Researcher: The binder covers a surface of helix, strands and loops on a DUF4440 domain-containing protein from Gammaproteobacteria.

Target sequence: MTDLLQHLRTLEAELHHPGVACSGERLAQLLHPQFHEVGRSGRRYDRDTVIAHLAQARGPTALAAQDYVLQALGPDCALLCYQSLHREGDGTQTALRASIWRRTPQGWQLFYHQGTAVPR

Starting antibody Fv: VH: QVQLVQSGAEVKKPGSSVKVSCKASGGTFRSAPIGWVRQAPGQGLEWMGVIIPAYGRTDYPQRFQGRVTITADESTATAYMELRSLRSDDTAVYYCAREDFDDDDIHLMAYWGQGTLVTVSS VL: DIQMTQSPSSLSASVGDRVTITCRASDMIKILFNWYQHKPGEAPKLLIYSADVLDTGVPSRFSGSGSGTDFTLTINNLQPEDFATYYCQQFYTLTRSFGGGTKVEIK

The predicted pose of the binder on its target:
Amino acid sequence: MTDLLQHLRTLEAELHHPGVACSGERLAQLLHPQFHEVGRSGRRYDRDTVIAHLAQARGPTALAAQDYVLQALGPDCALLCYQSLHREGDGTQTALRASIWRRTPQGWQLFYHQGTAVPR
Amino acid sequence: QVQLVQSGAEVKKPGSSVKVSCKASGGTFRSAPIGWVRQAPGQGLEWMGVIIPAYGRTDYPQRFQGRVTITADESTATAYMELRSLRSDDTAVYYCAREDFDDDDIHLMAYWGQGTLVTVSS
Amino acid sequence: DIQMTQSPSSLSASVGDRVTITCRASDMIKILFNWYQHKPGEAPKLLIYSADVLDTGVPSRFSGSGSGTDFTLTINNLQPEDFATYYCQQFYTLTRSFGGGTKVEIK
């Protein structure tokens, strides 16, 4: 539990620093072939769209993450929940996030991500 | 809130250079791409290039390669666009714009500077 | 570079009309595509991002659609404040190409 939590936190955090440490090739390793996500607007994004966007040369985000909770859903499936905080113009924007990670022969891969905005 | 404030209007002679500043406030500077866009009189919007301040990585369209340099100073939260070897057709309003990256949604250039008029005349 | 072909280049319409503006990408760009409004003397304003999501504060009479290579901006019930030039933009590549613009003039 503790080792898996730390491992998945590290992988999740890598996705928040696109373009510097996380190339398109690395993103393809981290994202499950069936990966998709739902943005804070409710819009769905498929794997190839997310890779195309995240592989662009972007710097590390100012996103801070805290209150990680891991729940094993089986030997090859885990739910990682946490709170993200992002400093923006008129204050801190908070989101509650859920990620489903699956263990595959290629390692742990992100299967699903959803961010839900917390109203200010 | 995120605000971008640009330097004032300039009048330049052909062959000279201009450096427009773009000071950002109200957000995190180092991680957000800052793009530059211009509009010449009677023309559409034209992309000039981008910088990611955190490590100074830039990207320029072919037509501006070699003539434009975009830089950033994290200590003052200011991006700069320098255009060299000015010609009369470089007369335009120059804008800086910042990418919004505060969520997983994919959008770009949500915050714009007020624009800087650069006039190139003999 | 991905080229964005926008049409029409201009149009005239009356208050209350429905207008449609199109934009075509020279290559597949998925939904990495925005619409902007630009009025004289102002900075461009983001209207629609990711092809069909209205930016905060944009009136619901604006809508966007499309994916891949063909995209549409629709303005229903045209208002006097909608007189402006509209630009599409792709951001699938770092060369964030704009369309040539569509000037909407009120009759």

Modeller: Every structure and effect on binding here comes from a computational prediction, not a measurement. Numbering is sequential along each chain. H: and L: mark the heavy and light chains, and unprefixed residues belong to the target. Each variant is compared with its parent, the best design so far.

Researcher: L:K30 only grazes D46, D48 and T49. What does K to R at position L:30 do?

Modeller: It far outperforms the parent in silico and is carried forward. Arginine rests against D48 and T49 and forms a salt bridge with D48, so its broad, charged tip probably fits this helix better.

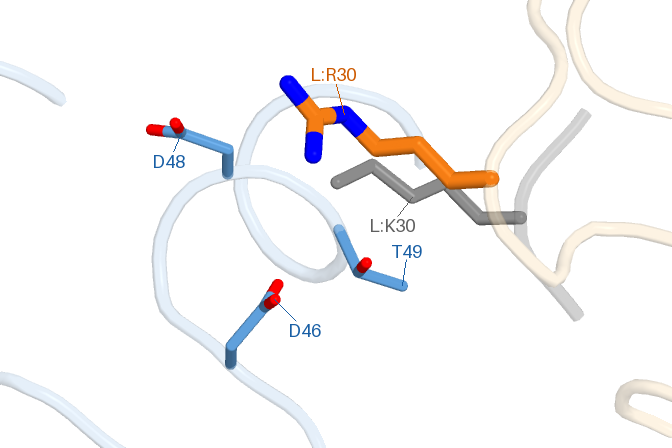
K to R at position L:30 near D46, D48 and T49, with the old side chain gray, the new orange and target residues blue. Only one of the repeated predictions is pictured each time, with dashes for its possible hydrogen bonds; the text counts only contacts that most of the models share.

Researcher: H:P33 has no lasting contact, while H:I106 touches Y45 and H53, its backbone hydrogen-bonding to Y45. What about P to R at position H:33 with I to G at position H:106?

Modeller: The pair underperforms badly in silico. H:R33 bonds to the A57 backbone, but glycine merely brushes H53. Lost packing against the aromatic rings may explain it, though neither replacement is isolated.

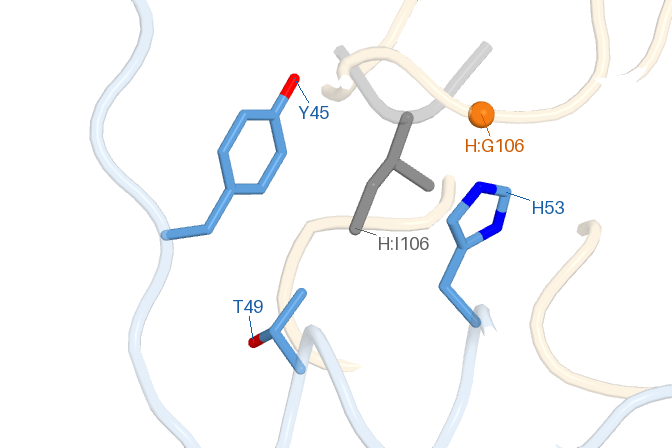
I to G at position H:106, with Y45, T49 and H53.

Researcher: And T to N at position L:93, where threonine skims Q56?

Modeller: It roughly ties with the parent, which stays. Asparagine finds no stable partner, suggesting this side chain contributes little.

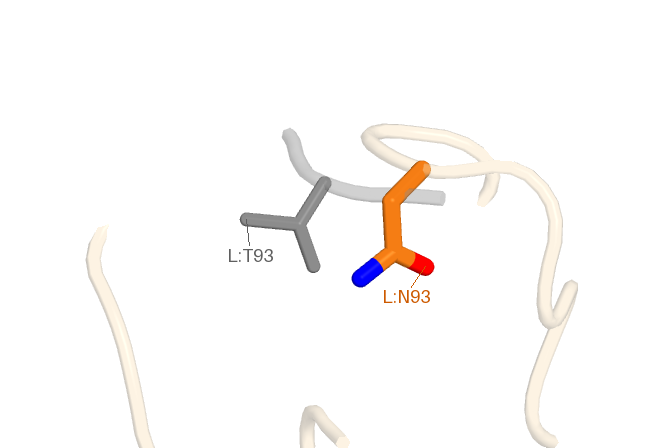
T to N at position L:93.

Researcher: L:I31 lies against R43, Y45 and T49, and L:D52 salt-bridges R43. What follows from I to K at position L:31 with D to I at position L:52?

Modeller: In silico, the variant greatly underperforms. Lysine pairs with D46, L:I52 holds nothing, and the pose shifts. The new salt bridge apparently cannot repay the combined losses.

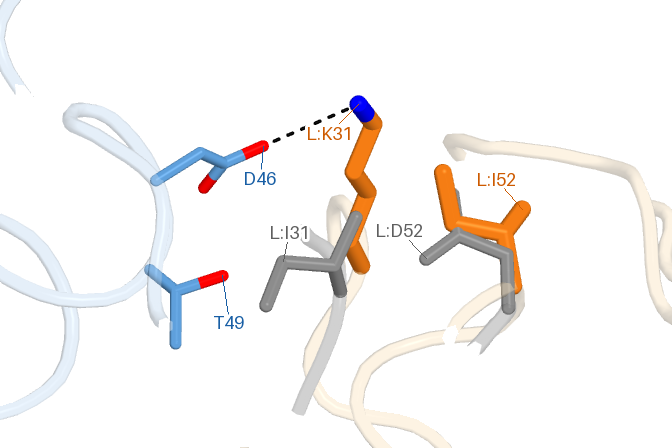
I to K at position L:31 and D to I at position L:52 near D46 and T49, with the old binder overlaid on the new pose.

Researcher: H:E99 pairs with R58, and H:D105 hydrogen-bonds to R40, S41 and Y45. How does E to N at position H:99 fare with D to N at position H:105?

Modeller: It underperforms in silico. In a different pose, H:N99 bonds to Q56 while H:N105 only grazes Y45, H53 and G59. Either lost carboxylate may have helped anchor the loop.

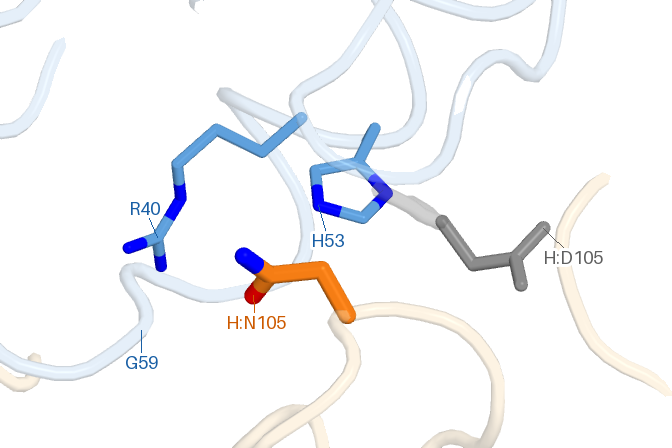
D to N at position H:105 near R40, H53 and G59, with the old binder overlaid on the new pose.

Researcher: L:F91 bonds to Q56 through its backbone. What of F to M at position L:91?

Modeller: Methionine underperforms by a wide margin in silico. That bond survives, but contacts elsewhere with R58, H86 and H53 disappear. The ring may support neighbouring loops, although its own target contact doesn't explain the drop.

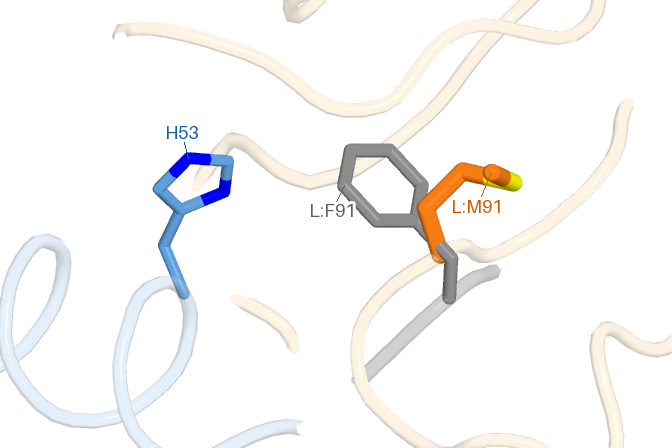
F to M at position L:91, with H53.

Researcher: Returning to the residue against Y45 and H53, what about I to P at position H:106?

Modeller: It comes out about level, and isoleucine stays. Proline loses the backbone bond but still touches both rings, suggesting that nonpolar packing matters more here.

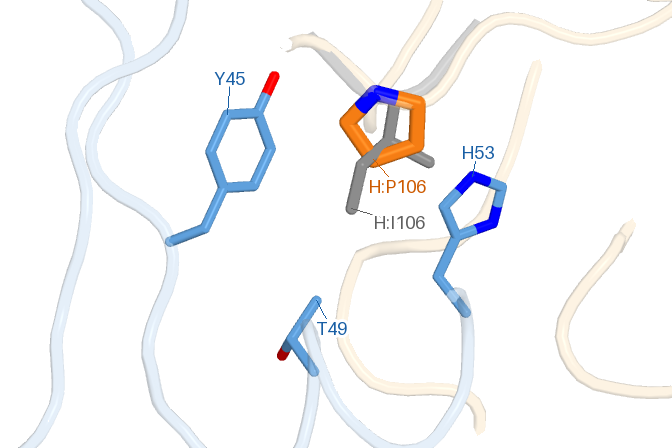
I to P at position H:106, with Y45, T49 and H53.

Researcher: Neither H:D100 nor H:H107 holds a steady contact. What happens with D to Y at position H:100 and H to T at position H:107?

Modeller: This variant outperforms in silico and becomes the parent. Tyrosine has no firm partner and threonine just brushes H53, but H:F101 gains H53, H:D103 gains L63 and H:S31 gains P60, while some other contacts lapse. The benefit seems indirect and can't be assigned to either replacement.

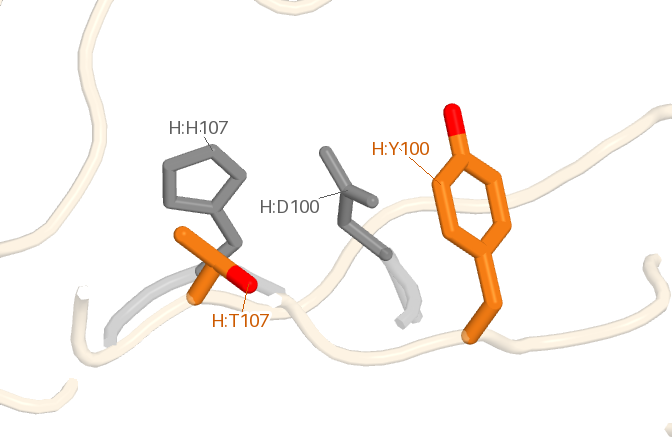
D to Y at position H:100 and H to T at position H:107.

Researcher: H:G26 skims G89 and D90, while L:Y92 touches A52 and bonds to Q56 through its backbone. What about G to H at position H:26 with Y to M at position L:92?

Modeller: The result is essentially even, so neither is kept. Histidine makes no lasting contact. Methionine loses the Q56 bond but still covers A52, which may suffice.

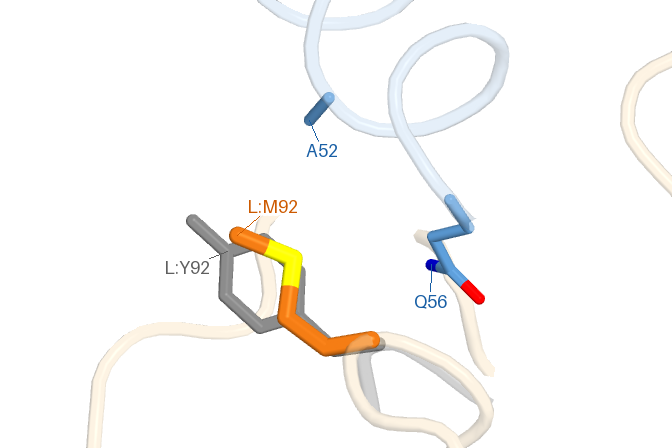
Y to M at position L:92, with A52 and Q56.

Researcher: In this parent, L:R30 rests on D48 and T49. And R to W at position L:30?

Modeller: Tryptophan sharply underperforms in silico. It touches both and adds A52, but a bulky neutral ring probably suits this acidic neighbourhood less than arginine does.

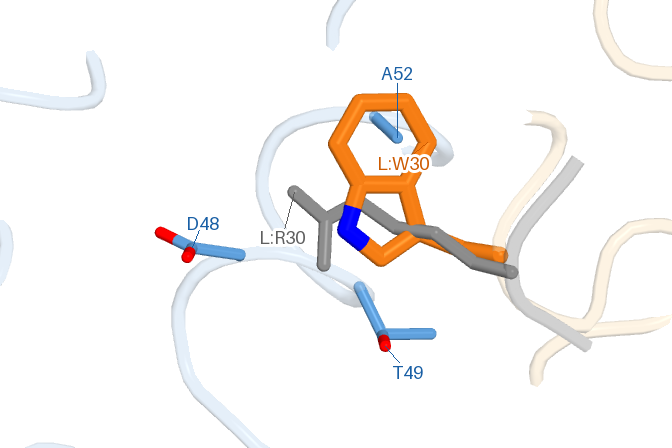
R to W at position L:30, with D48, T49 and A52.

Researcher: H:Y100 has no firm partner, while H:D103 touches L63 and hydrogen-bonds to H86. What of Y to D at position H:100 with D to Y at position H:103?

Modeller: Together they heavily underperform in silico. H:D100 sits near the like-charged E88, and H:Y103 leaves H86, reaching L15, H16, R97 and H113. Repulsion, bulk or both could be responsible.

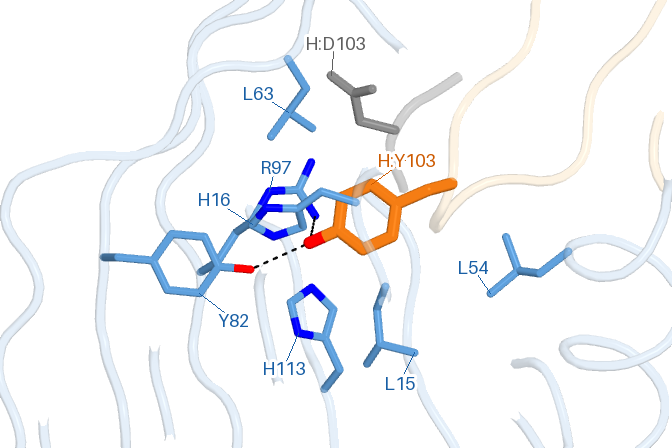
D to Y at position H:103 near L15, H16, L63 and R97, with the old binder overlaid on the new pose.

Researcher: H:D104 touches G39 and salt-bridges R97. How does D to H at position H:104 do?

Modeller: In silico it underperforms severely. Histidine bonds to H16 and E37, but the salt bridge goes, and H:D103 loses its L63 contact and H86 bond. The larger ring may displace its neighbour.

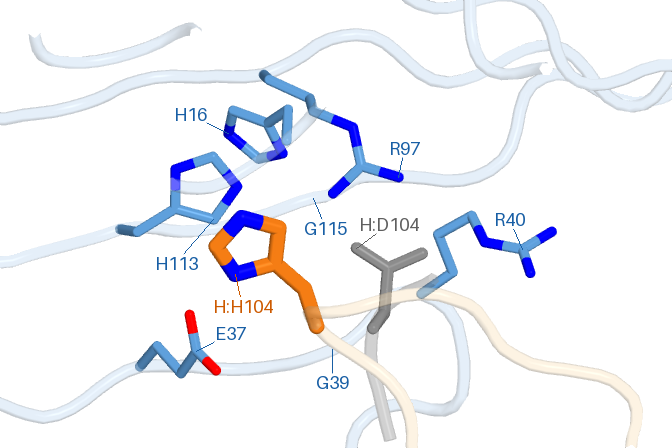
D to H at position H:104, with H16, E37 and R97.

Researcher: What about D to N at position H:104, the same R97 partner, with R to L at position H:30, which grazes P60?

Modeller: That about matches the parent and isn't adopted. Leucine still grazes P60. Asparagine bonds to the R40 and G115 backbones, while H:D103 takes over the R97 salt bridge, perhaps making a small neutral residue tolerable.

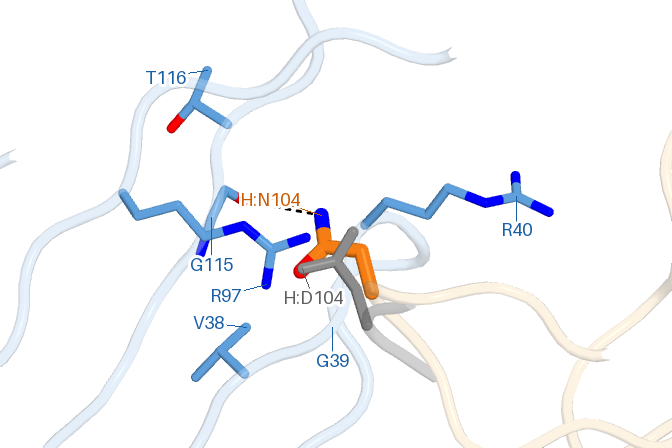
D to N at position H:104, with R40, R97 and G115.

Researcher: H:D103 meets L63 and H86, and L:R30 meets D48 and T49. What comes of D to Q at position H:103 with R to H at position L:30?

Modeller: The variant strongly underperforms in silico. Glutamine trades H86 for H16, and histidine retains only D48. Losing either charged side chain could account for it.

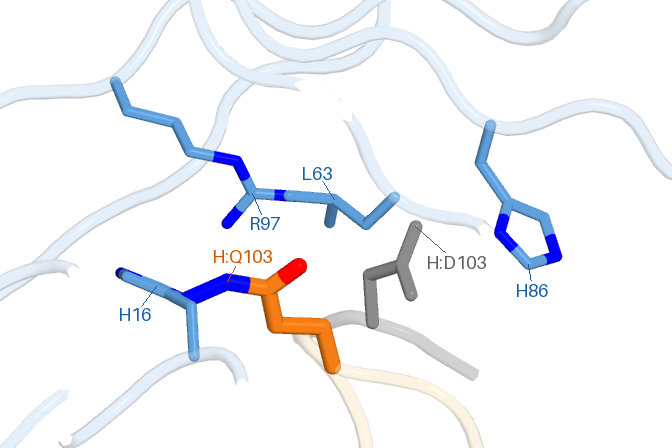
D to Q at position H:103, with H16, L63, H86 and R97.

Researcher: And D to Y at position H:103, again beside L63 and H86, with I to G at position H:106, which now covers Y45, T49, V50 and H53?

Modeller: This greatly underperforms in silico. Tyrosine reaches L15, H16 and L54, while glycine hardly meets H53. The added contacts apparently can't replace the H86 bond and the isoleucine packing.

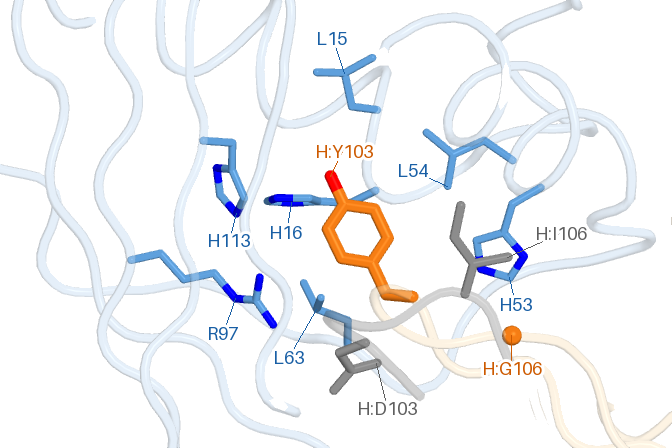
D to Y at position H:103 and I to G at position H:106, with L15, H16, H53 and L63.

Researcher: Framework residue L:Y49 brushes S41 and Y45, and L:R96 hydrogen-bonds to Q56. What about Y to Q at position L:49 with R to G at position L:96?

Modeller: By a large margin, it underperforms in silico. Glutamine only skims S41, and glycine loses Q56. That lost bond or weaker loop support may be the cause.

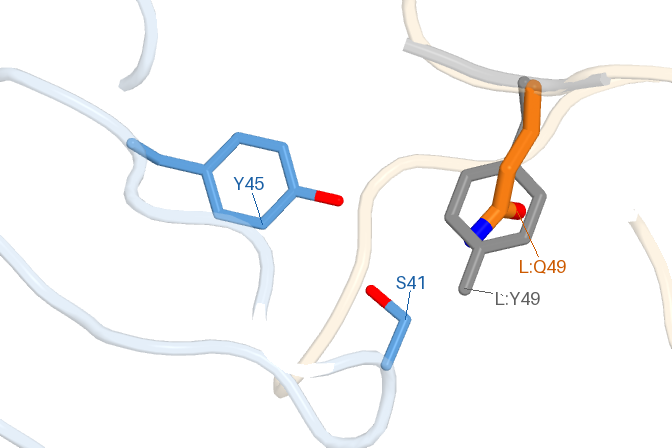
Y to Q at position L:49, with S41 and Y45.

Researcher: L:S50 hydrogen-bonds to Y45 and, through its backbone, to R43. What does S to M at position L:50 do?

Modeller: It underperforms drastically in silico. Methionine touches both residues but bonds to neither, suggesting this spot suits a small polar side chain.

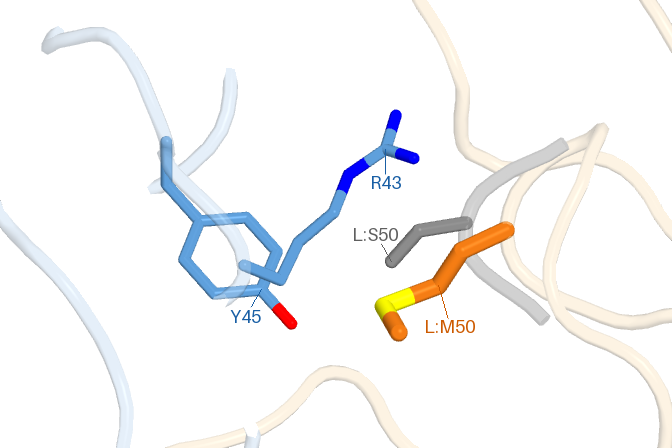
S to M at position L:50, with R43 and Y45.

Researcher: Which design is best overall?

Modeller: The one combining K to R at position L:30, D to Y at position H:100 and H to T at position H:107. It far outperforms the start in silico, with a confidently predicted interface.

Its sequence: VH: QVQLVQSGAEVKKPGSSVKVSCKASGGTFRSAPIGWVRQAPGQGLEWMGVIIPAYGRTDYPQRFQGRVTITADESTATAYMELRSLRSDDTAVYYCAREYFDDDDITLMAYWGQGTLVTVSS VL: DIQMTQSPSSLSASVGDRVTITCRASDMIRILFNWYQHKPGEAPKLLIYSADVLDTGVPSRFSGSGSGTDFTLTINNLQPEDFATYYCQQFYTLTRSFGGGTKVEIK

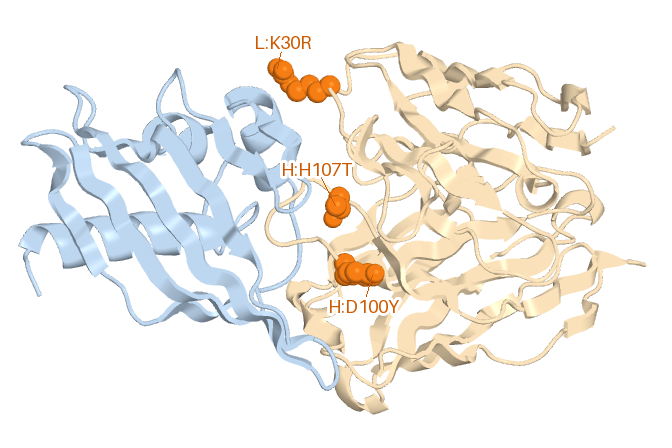
The final complex, with the target pale blue, the binder pale orange and the replaced side chains as orange spheres.

Researcher: What does this target want from a binder?

Modeller: The predictions favor an acidic stretch from H:102 to H:105 facing R40, S41, Y45, H86 and R97, with asparagine apparently tolerated at H:104. They favor isoleucine or proline at H:106, and H:Y100 together with H:T107. On the light chain, they prefer arginine at L:30 beside D48, serine at L:50 and phenylalanine at L:91. Paired replacements also suggest keeping nonpolar L:I31, acidic L:D52 against R43 and L:R96 against Q56. They disfavor rings at L:30, H:103 and H:104, even where these add contacts, and glycine in place of a side chain that holds the target.